Side-chain edits in a minibinder against the ribonuclease P protein

The target is the protein component of ribonuclease P, the enzyme that matures the 5′ ends of tRNAs, from Candidatus Legionella polyplacis. The site is a largely hydrophobic face of its beta sheet, bordered by helices and loops rich in basic residues.

Target sequence: MYFFGKSRRIFKTKDFELVFRNSERMVVFCFILLFWKNLLGDTSRLGIVLSKRIIKKSCNRNNIKRLIKETFRLITFINNLDIVILVNAKIVGLSNQCVIYILNDVWKKIQKINI

The starting binder has 94 residues and three helices: QSALRAFIIDLLRALAASDDDVDLSDYLSERDIDKLVVAVEEKLERAAEDEDEDEDDEDGGGLDAITRYMLVVETIIEYLDEIEERRKERRRRQ

Computed backbone of the complex, before any changes:
């Protein structure tokens, strides 16, 4: 009497399709953003994924994470969004001032999006 | 399956367009994409099993959407990091 996994497979497949269908993508210079409207949540949320191939030292990854979080907290969104942010190789060698400038441009663009 | 595969391809395309040094299509075959799909599915199954043990008492349980999305993205990025490390090792052995 073994009933395995049917409801969990359906959940898994349905959840993938729902997330993929509802997500949007934005690329601004060194930043890649994946985002969707969070209808059930009460605040915007942020996930950060930084590749060890692109940013090799952990102290540099922690610095970039800090800049992303600090600038994100200053932004008021009209709609609650779930956001996943990644970087490409263009981030290498940028000063903190340049990174903050680009991030402020990123947030200005995404906070205006009504989805 | 096809939505996940399409998402992986779209993300790889966005990464390739942003990276002057690397055409990721040269590194990644259809077998690599198949391996990524399997790896992502395994991580999601493992995460769902862990939640069943601890958190299903309250909710009836499934992974939250951002958690699932993060697992997918992290798995892809880790795979790309691993491929790059293997390429560096082959060059050293030559």
């Amino acid at each position: 009497m073994y009933f395995f996994g049917k409801s969990r497979r359906i959940f898994k497949t349905k959840d993938f399709e729902l997330v993929f269908r509802n997500s949007e993508r934005m690329v601004v210079f060194c930043f890649i953003l994946l985002f969707w409207k969070n209808l059930l949540g009460d605040t915007s949320r942020l996930g950060i994924v930084l590749s060890k191939r692109i940013i090799k030292k952990s102290c540099n990854r922690n610095n970039i994470k800090r800049l992303i979080k600090e600038t994100f907290r200053l932004i008021t969104f009209i709609n609650n969004l779930d956001i996943v942010i990644l970087v490409n190789a263009k981030i290498v060698g940028l000063s903190n001032q340049c990174v903050i400038y680009i991030l402020n441009d990123v947030w200005k663009k995404i906070q205006k999006i009504n989805i | 399956q096809s939505a996940l595969r399409a998402f992986i391809i779209d993300l790889l395309r966005a990464l390739a367009a942003s990276d002057d040094d690397v055409d990721l299509s040269d590194y990644l075959s259809e077998r690599d994409i198949d391996k990524l799909v399997v790896a992502v599915e395994e991580k999601l199954e493992r995460a769902a099993e862990d939640e069943d043990e601890d958190e299903d008492d309250e909710d009836g349980g499934g992974l939250d959407a951002i958690t699932r999305y993060m697992l997918v993205v992290e798995t892809i990025i880790e795979y790309l990091d691993e491929i790059e490390e293997r390429r560096k090792e082959r060059r050293r052995r030559q």

All structures here are computed, and whether an edit helps or hurts binding is likewise a prediction that no experiment has checked. Each step edits the baseline, meaning the best design so far, and is compared with it. Target residues are labelled as such, and all others belong to the binder.

Step 1 makes p.Ile77Trp in helix 3, and the predicted effect is strongly negative. Isoleucine rests against target Val49, Ser51 and Leu86. Tryptophan trades the valine and leucine for target Ile54, while nearby Asp81 loses its hydrogen bond to target Ser51. The indole is probably too bulky for this spot.

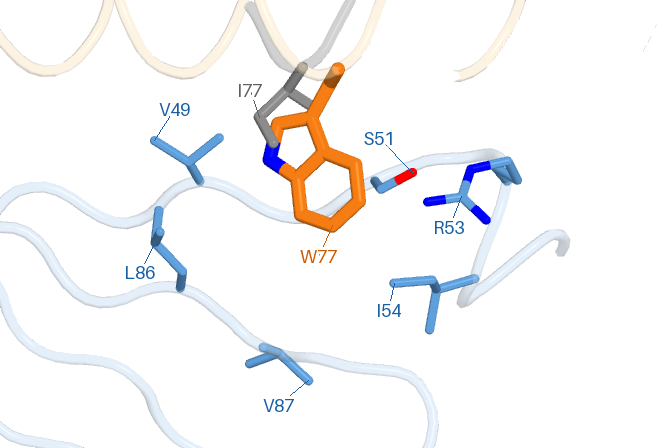
The p.Ile77Trp edit beside target Val49, Ser51, Ile54 and Leu86, with the old side chain gray, the new one orange and target residues blue. Only one of the repeated predictions is pictured each time, with dashes for its possible hydrogen bonds; the description keeps to bonds found in a majority of the models.

Step 2, p.Ala6Leu in helix 1, makes the modelled interaction much weaker. Neither side chain has a lasting contact with the target, so the contacts do not explain the loss. Ala6 stays.

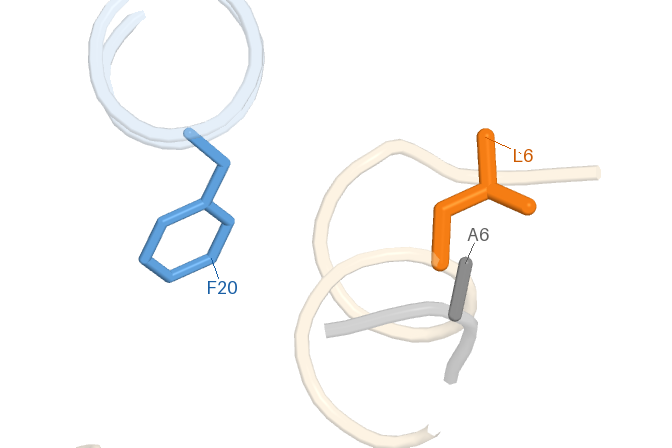
The p.Ala6Leu edit, shown with target Phe20.

Step 3 combines p.Leu63Ile, in the loop before helix 3, with p.Ile66Phe in that helix, and the calculation favors the pair. Ile66 lies against target Trp36, Arg45 and Asp82. Phenylalanine keeps these partners and reaches target Leu46, while Val73 picks up target Val84. Position 63 merely gives up a faint contact with target Asp15. An aromatic ring plausibly suits the flat tryptophan and arginine side chains, though neither edit is tested alone. Both enter the baseline.

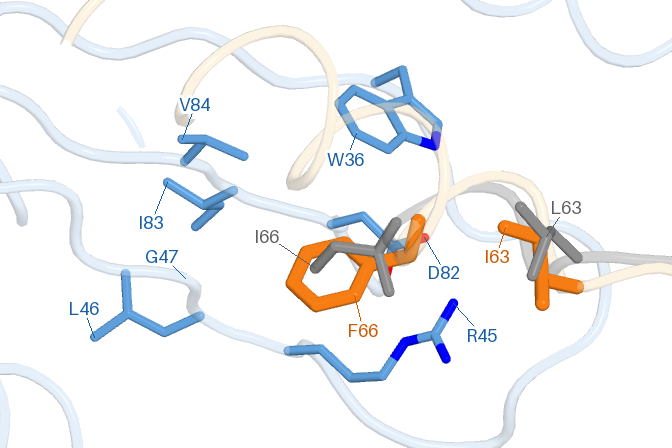
The p.Ile66Phe and p.Leu63Ile edits with target Trp36, Arg45, Leu46 and Asp82.

In step 4, the loop edit p.Gly62Glu leaves predicted binding about the same. Glycine only grazes target Lys12, and glutamate finds no consistent partner, so the added charge yields no salt bridge. The baseline keeps Gly62.

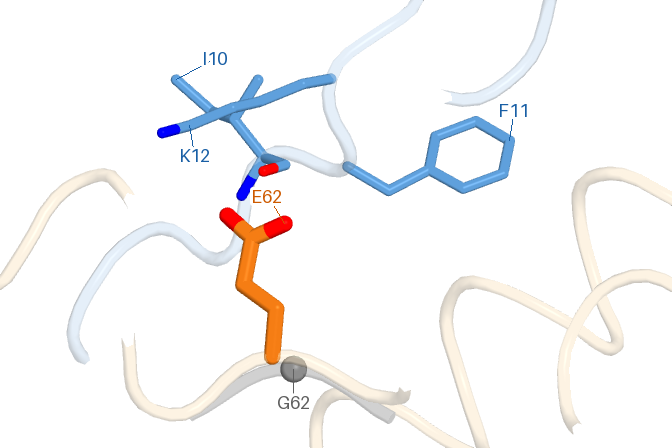
The p.Gly62Glu edit alongside target Ile10, Phe11 and Lys12.

Step 5 tries p.Asp81Asn in helix 3, which the calculation disfavors. Aspartate hydrogen-bonds to target Ser51 and to the backbone of target Lys52 and Arg53, whereas asparagine retains only the serine bond. Since the side chains are nearly the same size, the likely cause is losing the carboxylate, a good acceptor for backbone NH groups and a charge match for this basic loop.

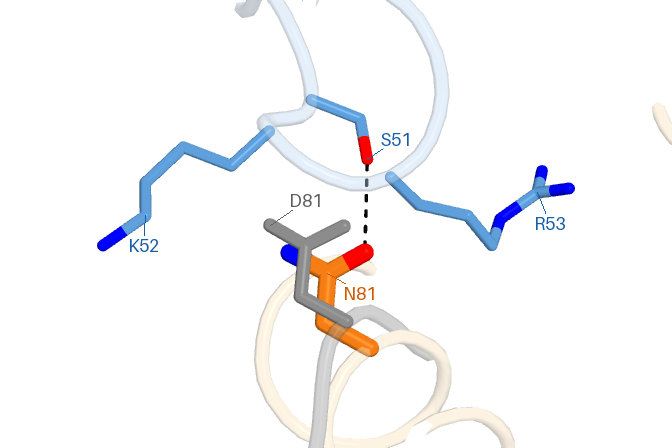
The p.Asp81Asn edit with target Ser51, Lys52 and Arg53.

Step 6 pairs p.Leu15Val in helix 1 with p.Phe66Leu, and the modelled interaction gets weaker. Position 15 makes only glancing contacts either way. Leu66 still meets target Trp36, Arg45 and Asp82 but no longer reaches target Leu46, and the backbone hydrogen bond between Ser18 and target Asn88 disappears. This fits a preference for a ring at 66, although the valine may share the blame.

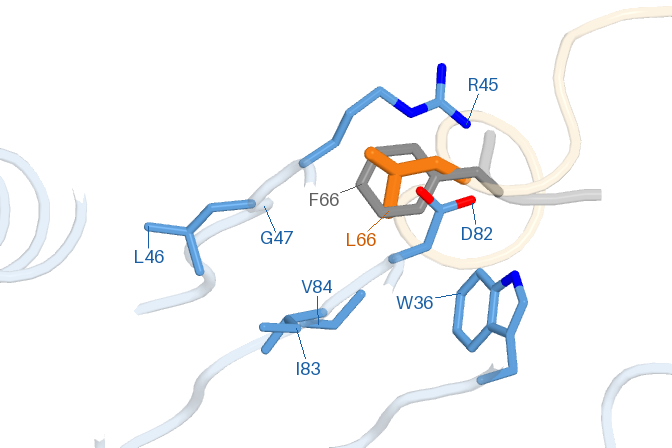
A close view of p.Phe66Leu with target Trp36, Arg45, Leu46 and Asp82.

For step 7, p.Phe7Tyr in helix 1, the predicted effect is neutral. Phenylalanine leans on target Phe20, and tyrosine extends that contact to target Phe16 and Glu17. Meanwhile Leu4 loses target Phe20, so the gains and losses may cancel. Phe7 stays.

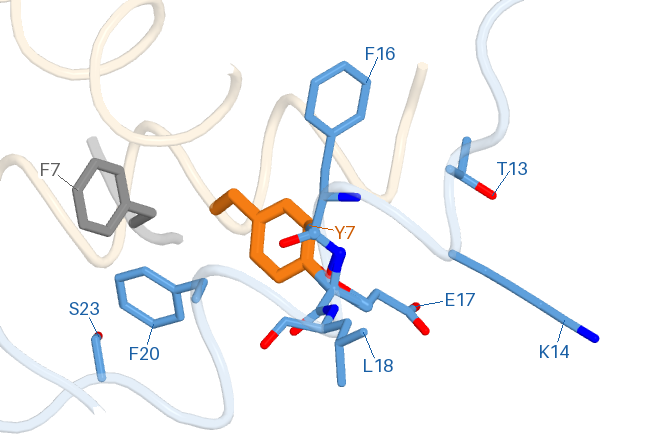
The p.Phe7Tyr edit among target Phe16, Glu17 and Phe20.

Step 8 introduces the loop edit p.Val22Tyr together with p.Phe66Arg, and the predicted effect is negative. Val22 has no regular partner, while tyrosine reaches target Ile32, Ile54 and Val87 and hydrogen-bonds to that valine's backbone. Arg66, however, loses target Trp36 and Leu46 and puts a positive charge beside target Arg45. The binder also shifts. Repulsion and lost packing may outweigh whatever the tyrosine adds.

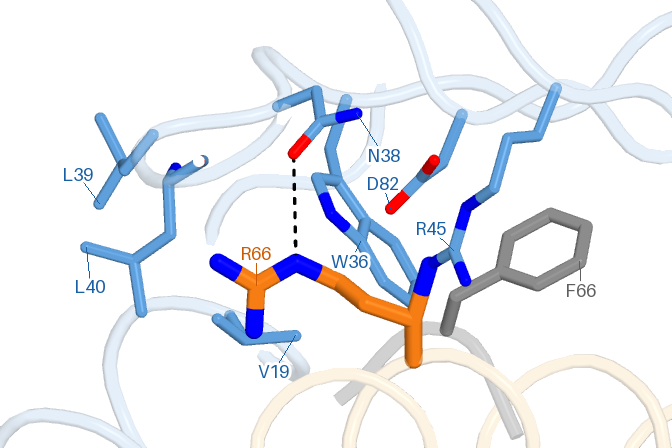
The p.Phe66Arg edit with target Trp36, Arg45 and Asp82.

With p.Asp21Glu in step 9, the modelled interaction is essentially unchanged. This loop residue goes from no lasting contact to brushing target Ala89, with the same charge as before. The edit is not kept.

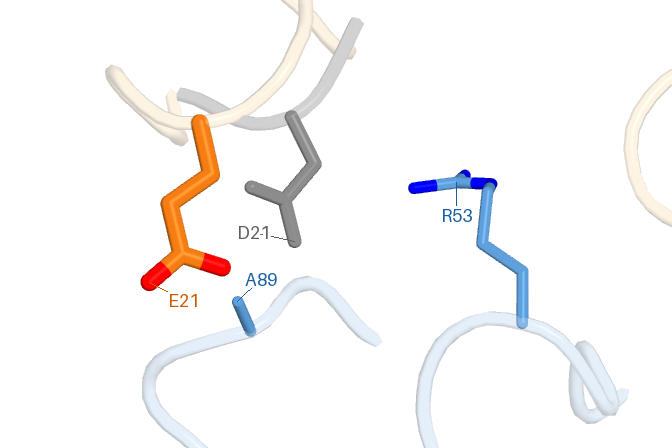
The p.Asp21Glu edit, shown with target Arg53 and Ala89.

Step 10 puts p.Tyr69Arg and p.Asp81Leu into helix 3, a combination the calculation disfavors. Tyr69 nestles among target Val19, Phe20, Leu34, Trp36 and Val84 and hydrogen-bonds to target Ser23. Arginine covers much less of that patch, though it bonds to the backbone of target Val19 and forms a salt bridge with target Asp82. Leu81 cannot make the aspartate's hydrogen bonds, and the binder moves on the target. Either edit could account for the loss.

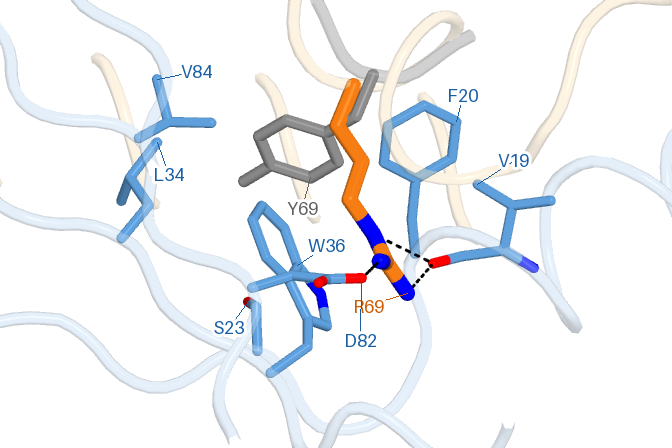
The p.Tyr69Arg edit among target Val19, Ser23, Trp36 and Asp82.

Step 11 brings p.Ser18Leu, in the loop after helix 1, and p.Leu44Lys in helix 2, with no clear predicted effect. Position 18 exchanges its contact with target Asn88 for packing against target Arg25, Val27 and Ile32, while position 44 lets go of target Phe16. One change may offset the other, and neither is carried forward.

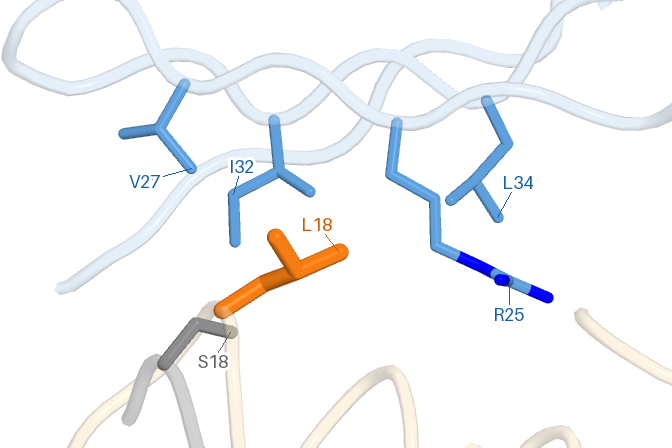
The p.Ser18Leu edit with target Arg25, Val27 and Ile32, the old binder overlaid on the new pose.

The calculation is indifferent to step 12, the loop edit p.Asp59Glu. Aspartate has no settled contact, whereas Glu59 makes a backbone hydrogen bond with target Arg8. The bond between Ser18 and target Asn88 is lost, and the baseline stands.

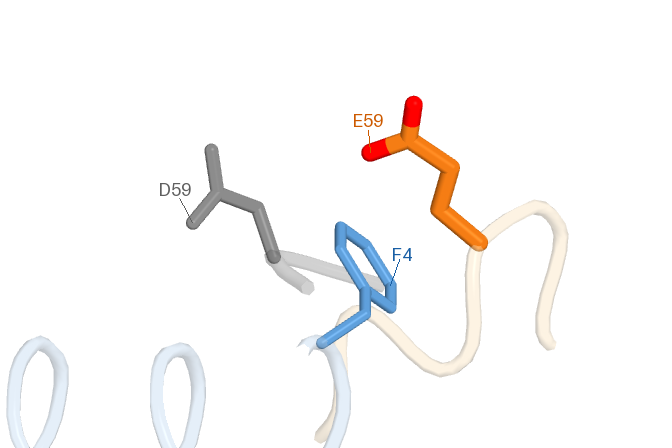
The p.Asp59Glu edit with target Phe4, the old binder superimposed on the new pose.

Step 13 joins p.Ser18Gly with p.Arg68Lys in helix 3, and predicted binding holds roughly level. Position 18 gives up target Asn88 and position 68 gives up target Phe16, leaving only slight contacts with target Lys90 and Lys12, respectively. Neither original side chain seems essential, but both remain in the baseline.

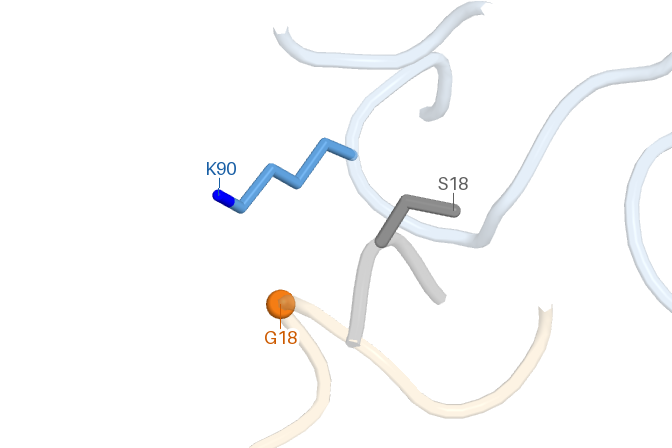
The p.Ser18Gly edit with target Lys90, the old binder aligned to the new pose.

Step 14, p.Gln1Tyr at the N terminus, weakens the modelled interaction. Neither residue engages the target consistently. The bond from Ser18 to target Asn88 goes, but it also goes in neutral steps, so the contacts offer no good explanation.

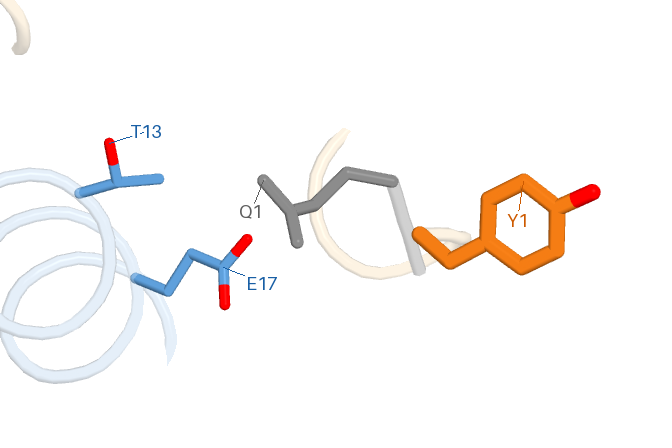
The p.Gln1Tyr edit alongside target Thr13 and Glu17.

In step 15, the loop edit p.Glu58Val comes with p.Arg68Ala, and the predicted effect is negligible. Position 58 stays off the target, and alanine touches target Phe16 as arginine does. The long charged side chain at 68 thus appears dispensable. The baseline is unchanged.

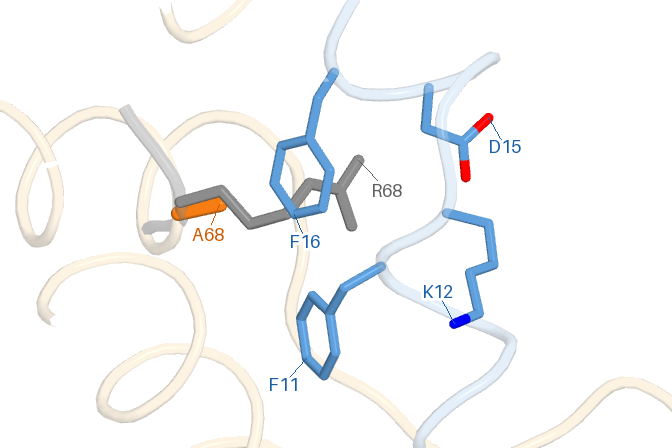
The p.Arg68Ala edit with target Lys12, Asp15 and Phe16.

Step 16 combines the loop edit p.Asp19Gln with p.Phe66Gln and is strongly disfavored by the calculation. Position 19 loses its salt bridge to target Arg53. Gln66 hydrogen-bonds to target Arg45 but abandons the ring's contacts with target Trp36, Leu46 and Asp82, and the binder repositions. A hydrogen bond seems a poor exchange for that packing, though the lost salt bridge may matter too.

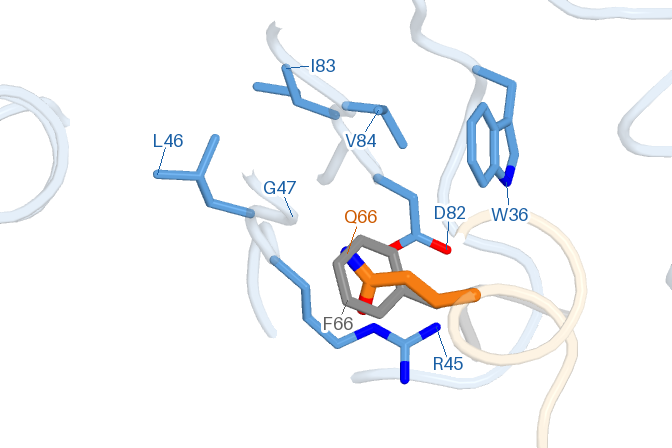
A close view of p.Phe66Gln with target Trp36, Arg45, Leu46 and Asp82.

Step 17 applies p.Ile77Trp to the current baseline, and the modelled interaction gets far weaker. This time tryptophan keeps the isoleucine's partners, target Val49, Ser51 and Leu86, but Asp81 loses its packing and backbone hydrogen bond with target Lys52. Both tests of this edit disturb Asp81, which suggests that bulk at 77 interferes with the aspartate one helical turn away.

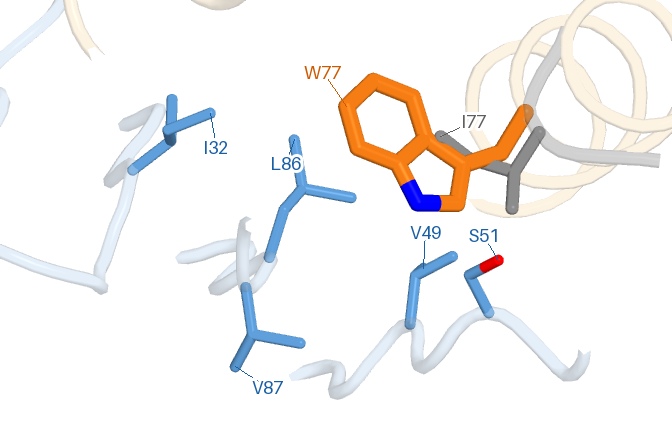
The p.Ile77Trp edit among target Ile32, Val49, Ser51 and Leu86.

Step 18 makes p.Ala14Met in helix 1, and the predicted effect is positive. Alanine reaches only target Arg25, while methionine also spans target Val27 and Ile32. Target Arg25 additionally gains packing from Phe7 and a salt bridge from Asp10, although the bond from Ser18 to target Asn88 is lost. The flexible, nonpolar chain probably covers sheet surface that alanine leaves open. Met14 joins the baseline.

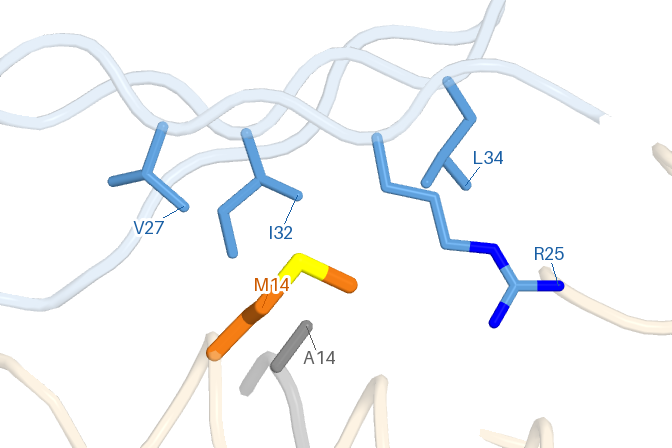
The p.Ala14Met edit with target Arg25, Val27, Ile32 and Leu34.

Step 19 pairs p.Glu58Val with p.Asp81Val, and the predicted effect is sharply negative. Position 58 again has no lasting contact. Val81 touches target Arg53 and Ile54 but forfeits the hydrogen bonds to target Ser51, Lys52 and Arg53, and the binder sits differently. Because p.Glu58Val is tolerated in step 15, albeit in another background, the edit at 81 is the likelier cause.

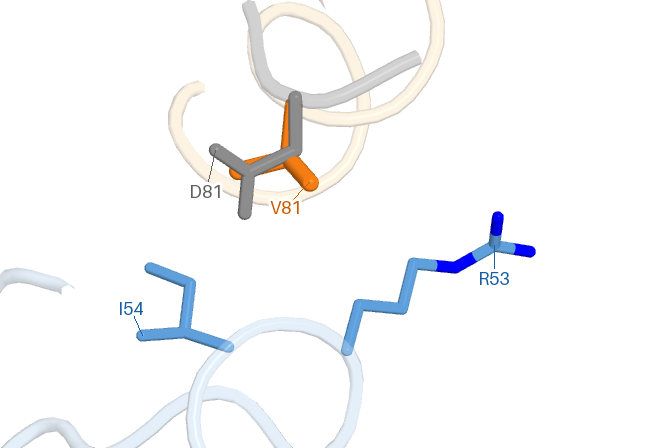
The p.Asp81Val edit with target Arg53 and Ile54, the old binder overlaid on the new pose.

The best design overall comes from step 18 and carries p.Ala14Met, p.Leu63Ile and p.Ile66Phe. It is predicted to bind better than the starting design, and its interface is modelled with confidence.

Final sequence: QSALRAFIIDLLRMLAASDDDVDLSDYLSERDIDKLVVAVEEKLERAAEDEDEDEDDEDGGGIDAFTRYMLVVETIIEYLDEIEERRKERRRRQ

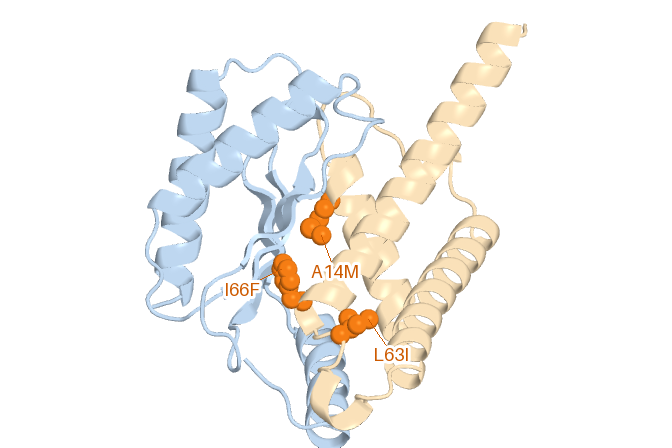
The whole final complex, with the target pale blue, the binder pale orange and side chains that differ from the start as orange spheres.

The predictions favor a binder that lays a hydrophobic face of helix 3 across the target's sheet. That means an aromatic ring at 66 against target Trp36 and Arg45, tyrosine at 69 by target Ser23, and a moderately sized nonpolar residue such as isoleucine at 77. Met70 and Val73 also cover the sheet, though no edit tests them. Position 81 is best served by aspartate, which hydrogen-bonds to the target loop from Ser51 to Arg53. On helix 1, the calculation favors a longer nonpolar side chain, methionine, at 14 and accepts either phenylalanine or tyrosine at 7.

The predictions argue against tryptophan at 77, asparagine or a hydrophobic residue at 81, leucine, arginine or glutamine at 66, and arginine at 69, with the caveat that most of these appear only in paired edits. Leucine at 6 and tyrosine at 1 are disfavored too, despite making no lasting target contact. The edits tried at 18, 21, 44, 59, 62 and 68 make little difference, so the computed priorities are well-fitted nonpolar packing on the sheet and an undisturbed carboxylate at 81.